# Side-chain changes in a minibinder against a Stage 0 sporulation protein A homolog

The surface this binder covers is mostly helical, with a short stretch of strand alongside, and it mixes exposed hydrophobic side chains with charged ones. It belongs to a bacterial Stage 0 sporulation protein A homolog, possibly a single domain of that protein. All structures and binding effects described here are computed, and none has been measured.

Target sequence: MRIIIMDDEQSLRYTLSEIFSFAGWEPIAYPNGREGIEGFLNHGADIILVDYHMPEIDGLETVRLIREHDQEIPILVLTVDERQEIADRFLDAGATDFALKPAKAPDLIARVQLHMRLLYMTKAVQANTKVQNEVFVTKGISKSTLSYIERYLTDCPEPSTVEEISKELSLAVPTVYRYLTYLVNNGKVQSIPSYQKIGRPKNRYCWI

Starting minibinder, 79 residues: MTLRELVREHMLRKGYSDEDVRDALEAMERNPGVSRHVAKYLEATSNPELRAMLLDAFIDFLLQMSRQRKAEERERRSQ

The binder meets the target through helices 3 and 4 and the loop leading into helix 3. Each variant makes one mutation in the reference, meaning the best design so far, and is compared with it.

## F61L

We begin with F61L, whose predicted binding is far weaker than the reference's. F61, on binder helix 4, lies against target A110, R111 and L114. With leucine there is no reliable pose to inspect, but the smaller side chain presumably cannot cover this patch as the flat ring does. We keep F61.

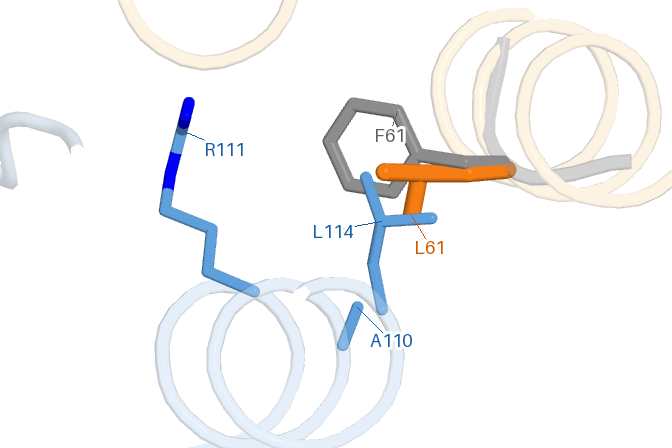
F61L laid onto the earlier design's pose, with the old side chain gray, the new one orange, and target A110, R111 and L114 blue. In every panel, a dashed line is a polar contact in that particular model; the text counts only contacts that most of the models share.

## F58D

For F58D, binding probably deteriorates sharply. F58, also on binder helix 4, only grazes target L114, yet the aspartate variant cannot be placed with confidence. The ring may support the binder's own core, where a charge would be costly to bury. F58 stays.

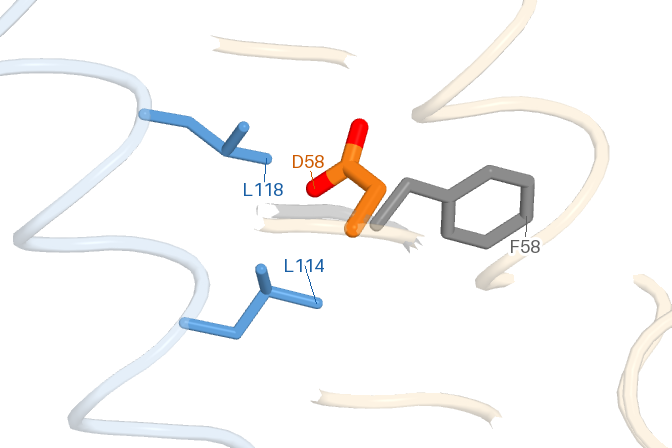
F58D laid onto the earlier design's pose, beside target L114 and L118.

## V34R

The modelling suggests that V34R severely hinders recognition of the target. On binder helix 3, V34 makes a backbone hydrogen bond to target D97 and nestles against L114 and H115. The arginine variant finds no convincing pose, likely because a long, charged side chain cannot fit where the chains approach so closely. The reference is unchanged.

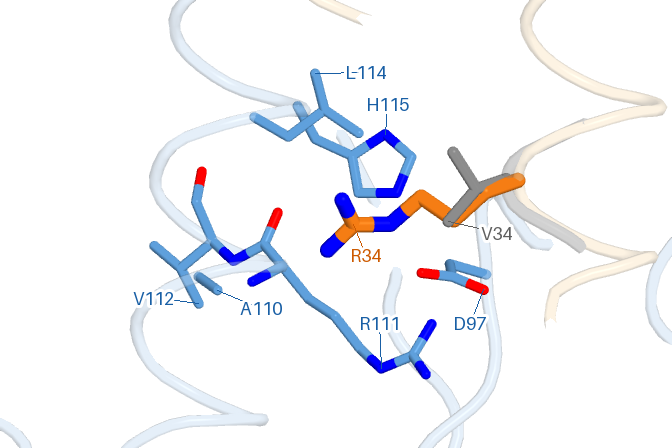
V34R superimposed on the earlier pose, among target residues including D97, L114 and H115.

## Q68E

Consider Q68E, which is predicted to leave binding about the same. At this site on binder helix 4, glutamine and glutamate both just skim target P106 and D107, so the added charge seems to matter little. Elsewhere, binder E72 gains packing against target K104, while binder A57 loses its contact with target R117. We retain Q68.

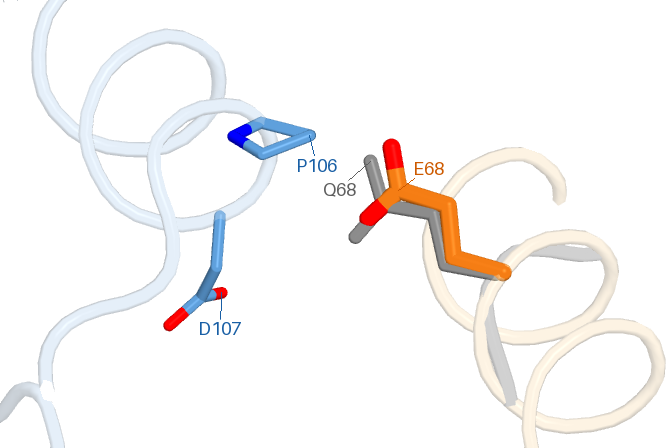
Q68E near target P106 and D107, with the old binder laid onto the new pose.

## N31W

For N31W, the computed verdict is greatly weakened binding. N31, in the binder loop, hydrogen-bonds to target R111; tryptophan instead rests against D107 and R111 without that bond. Binder M65 picks up target A110, but binder V34 loses target L114 and binder F61 loses target R111. The bulky ring appears to sacrifice a polar interaction and disturb the packing nearby, so N31 remains.

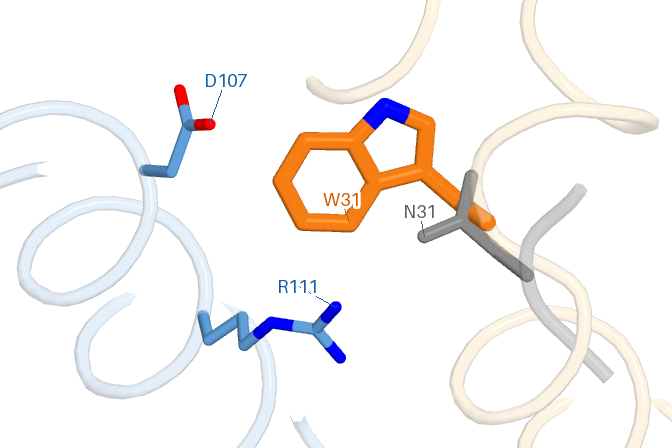
N31W with target D107 and R111.

## H37T

Next is H37T, whose modelled binding is stronger than the reference's. H37, on binder helix 3, sits against target T96 and H115. Threonine keeps both contacts and adds a hydrogen bond to the T96 backbone. Binder L54 also gains packing with target L118, and binder E72 with target K104. A short side chain bearing a hydroxyl plausibly lets the helix settle while satisfying an exposed backbone group. This variant becomes the reference.

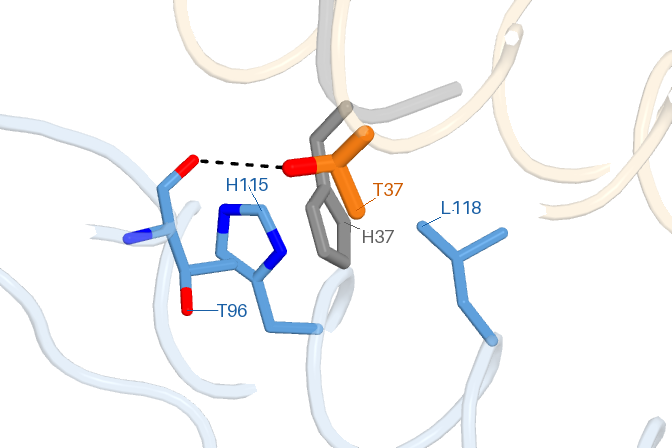
H37T with target T96, H115 and L118.

## M53Y

With M53Y, binding is expected to decline. M53, on binder helix 4, lies against target M121. Tyrosine preserves that contact and adds a hydrogen bond to target R117, but binder V38 comes away from target L118. The new bond apparently does not repay the cost of fitting a rigid ring where a flexible chain was. We keep M53.

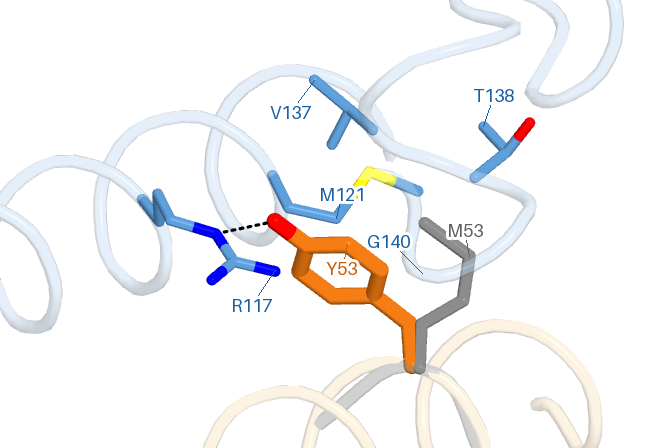
M53Y near target R117 and M121, with the old binder overlaid on the new pose.

## T37Y

The calculations suggest that T37Y greatly impairs recognition. Tyrosine still touches target T96, but loses threonine's hydrogen bond to that backbone and its contact with target H115. Binder L50 also parts from target T122. Like histidine, tyrosine may be too large here, and its hydroxyl probably sits too far out to replace threonine's. T37 stays.

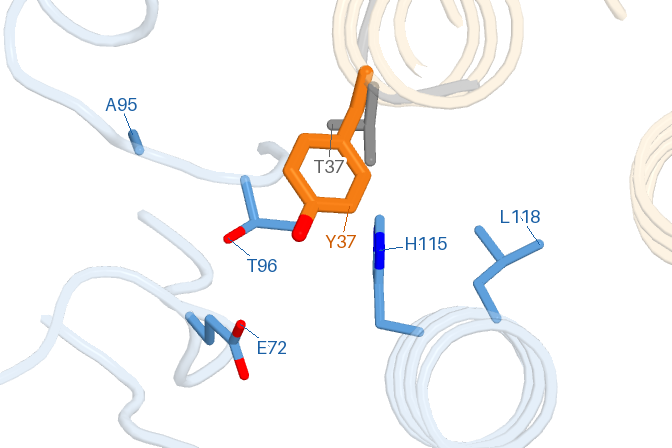
T37Y near target T96, H115 and L118, with the old binder placed on the new pose.

## L50K

Take L50K, which is predicted to worsen binding. L50, on binder helix 4, spans target M121, T122 and V125. Lysine reaches only V125, and binder L54 loses target L118. A slender chain with a charged tip seems a poor cover for this largely nonpolar patch. We retain leucine.

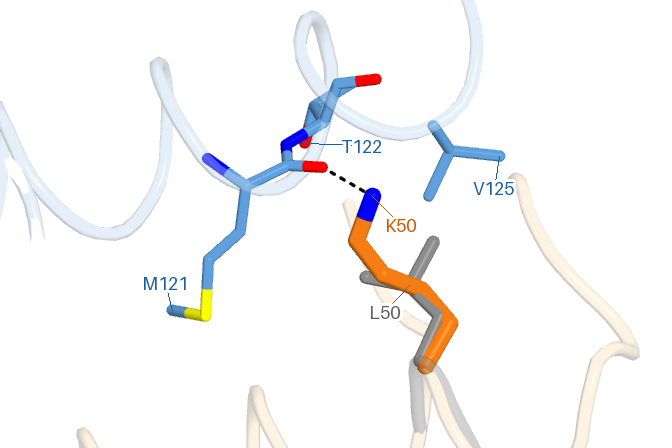
L50K beside target M121, T122 and V125, with the old binder laid onto the new pose.

## M53I

The prediction for M53I is much weaker binding. Isoleucine contacts target M121 just as methionine does, although binder L50 loses target T122. That small difference hardly explains so large a drop. One possibility is that branching next to the backbone fits this helical site poorly. M53 is kept.

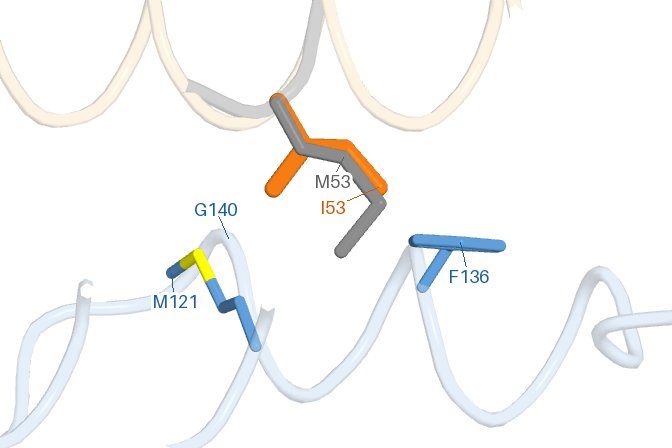
M53I with target M121, F136 and G140, the old binder overlaid on the new pose.

## R36E

Here we assess R36E, whose computed binding is weaker than the reference's. R36, on binder helix 3, lies along target L91 and forms a salt bridge with D92. Glutamate loses the bridge and scarcely reaches L91. It probably also suffers repulsion from this acidic part of the target. R36 remains.

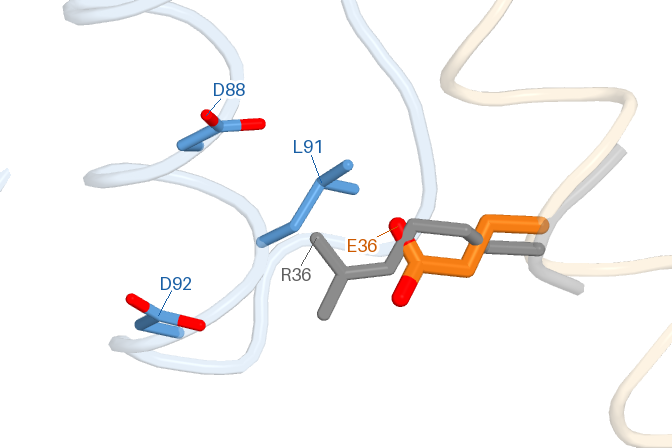
R36E with target D88, L91 and D92.

## L50T

For L50T, predicted binding deteriorates. Of leucine's target partners, M121, T122 and V125, threonine holds only V125. Binder L54 gains a contact with target M121, but this seemingly cannot compensate for a shorter, more polar residue at position 50. The reference stands.

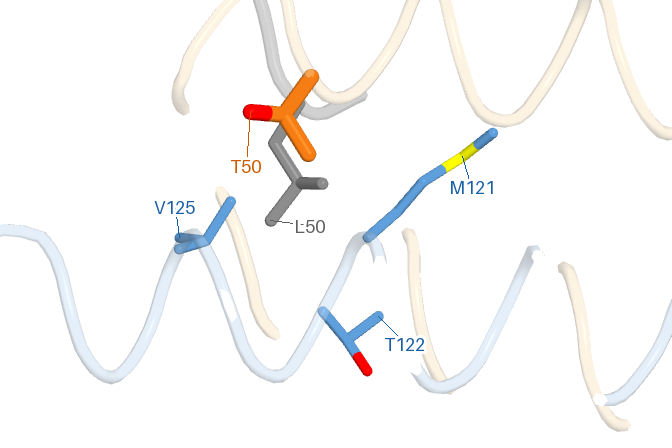
L50T with target M121, T122 and V125.

## Q64E

The modelling indicates that Q64E enhances recognition. On binder helix 4, glutamine and glutamate alike merely brush target A110. The pose shifts and binder V38 loses target L118, so the contacts do not explain the gain. Longer-range attraction to the target's arginines is possible, but only a conjecture. Q64E joins H37T in the reference.

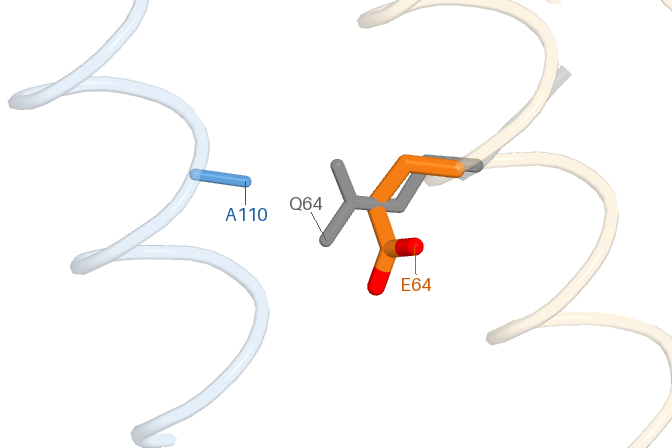
Q64E with target A110.

## Y41F

Now consider Y41F, which is expected to weaken binding. Either ring, projecting from binder helix 3, rests on target L118 and T122, while farther away binder M65 loses target D107. The local packing offers no clear explanation, though tyrosine's hydroxyl may suit a partly solvated position. We keep Y41.

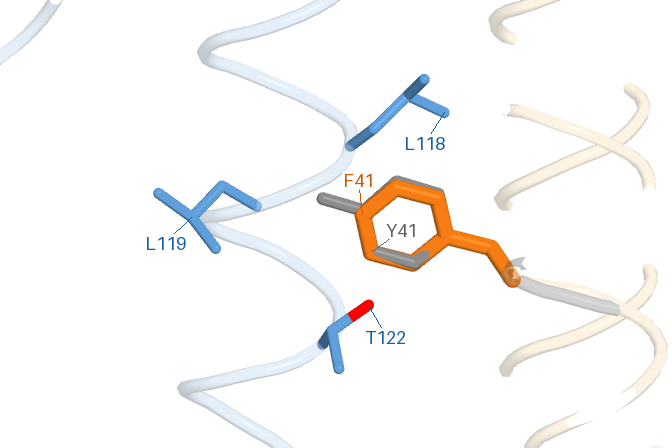
Y41F beside target L118, L119 and T122, with the old binder placed on the new pose.

## M53V

For M53V, the computed result is weakened binding. Valine preserves methionine's contact with target M121, and binder V34 even gains packing against target D97, so no lost contact accounts for it. Together with tyrosine and isoleucine, this suggests that the site prefers a flexible, unbranched side chain. M53 stays.

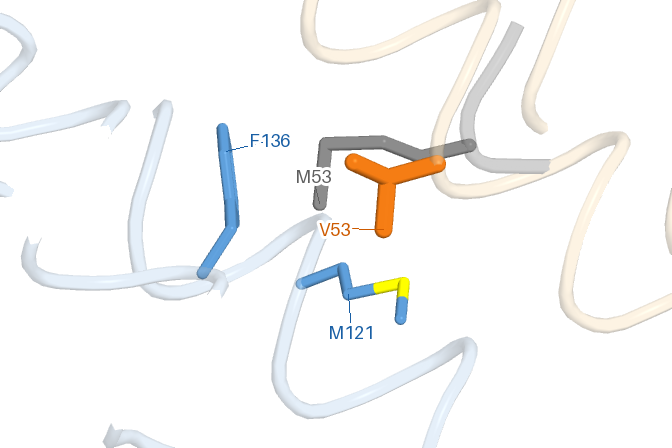
M53V with target M121 and F136.

## L50T in the presence of Q64E

We return to L50T, now alongside E64, and its predicted binding is again weaker than the reference's. Threonine once more keeps target V125 but gives up M121 and T122, while binder L54 picks up target M121. The apparent need for leucine's reach survives the shift in pose, and L50 remains.

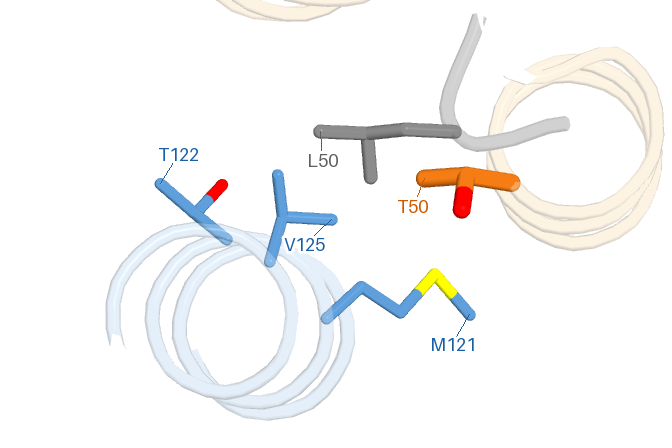
L50T shown against target M121, T122 and V125.

## V34A

With V34A, binding is predicted to improve. In the current reference, V34 makes its backbone hydrogen bond to target D97 and touches L114. Alanine keeps the bond and gives up that packing, but binder V38 regains target L118 and binder Y41 gains target L119. A smaller side chain may let helix 3 seat more closely, which would also fit the result with arginine, and alanine favors helices more than valine does. V34A is carried forward.

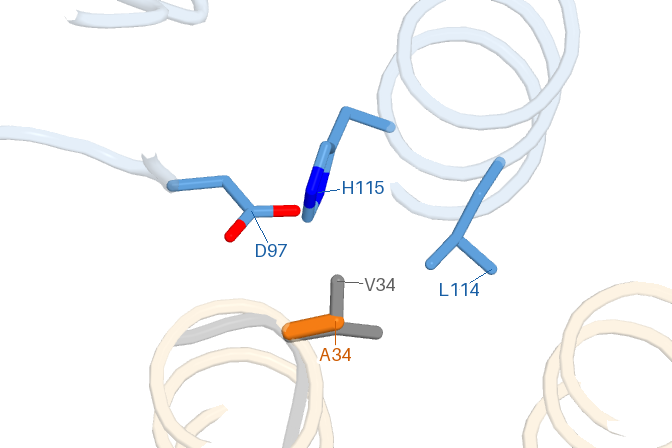
V34A near target D97, L114 and H115, with the old binder laid onto the new pose.

## H37T, Q64E and V34A together

The best design overall carries H37T, Q64E and V34A. It has a confidently modelled interface and is predicted to bind far better than the starting design.

Final sequence: MTLRELVREHMLRKGYSDEDVRDALEAMERNPGASRTVAKYLEATSNPELRAMLLDAFIDFLLEMSRQRKAEERERRSQ

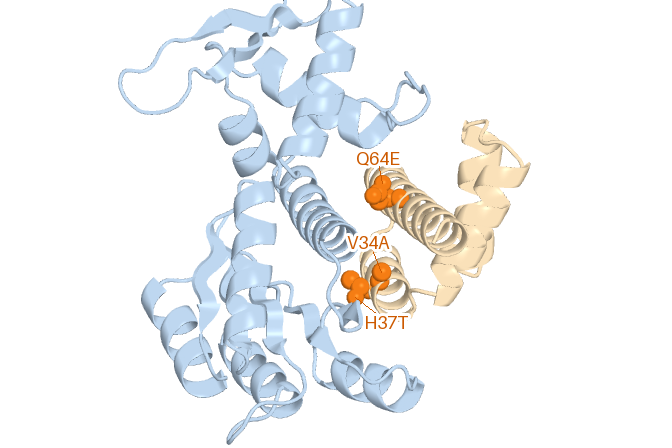
The whole final complex, with the target pale blue, the binder pale orange, and the side chains changed by V34A, H37T and Q64E as orange spheres.

## What this target wants from a binder

Where binder helix 3 meets the target strand, the predictions favor small residues: alanine at 34, with its backbone bond to target D97, and threonine at 37, bonding to the backbone of target T96. Nearby they favor matched polar partners, with binder N31 facing target R111 and binder R36 facing target D92.

Along the target helix running through A110 to V125, they favor broad hydrophobic cover from the binder: phenylalanine at 61, leucine at 50, flexible methionine at 53 and tyrosine at 41, with F58 perhaps supporting the fold. Glutamate is preferred at 64 for reasons that remain unclear, and makes little difference at 68. Binder D60 and E72 form modelled salt bridges with target R117 and K104, respectively, though no variant tests them.

The predictions argue against bulky side chains at binder positions 31, 34 and 37, acids at 36 and 58, and charged or short polar residues at 50. They also disfavor rigid or β-branched residues at 53, removing the hydroxyl at 41, and giving up the ring at 61.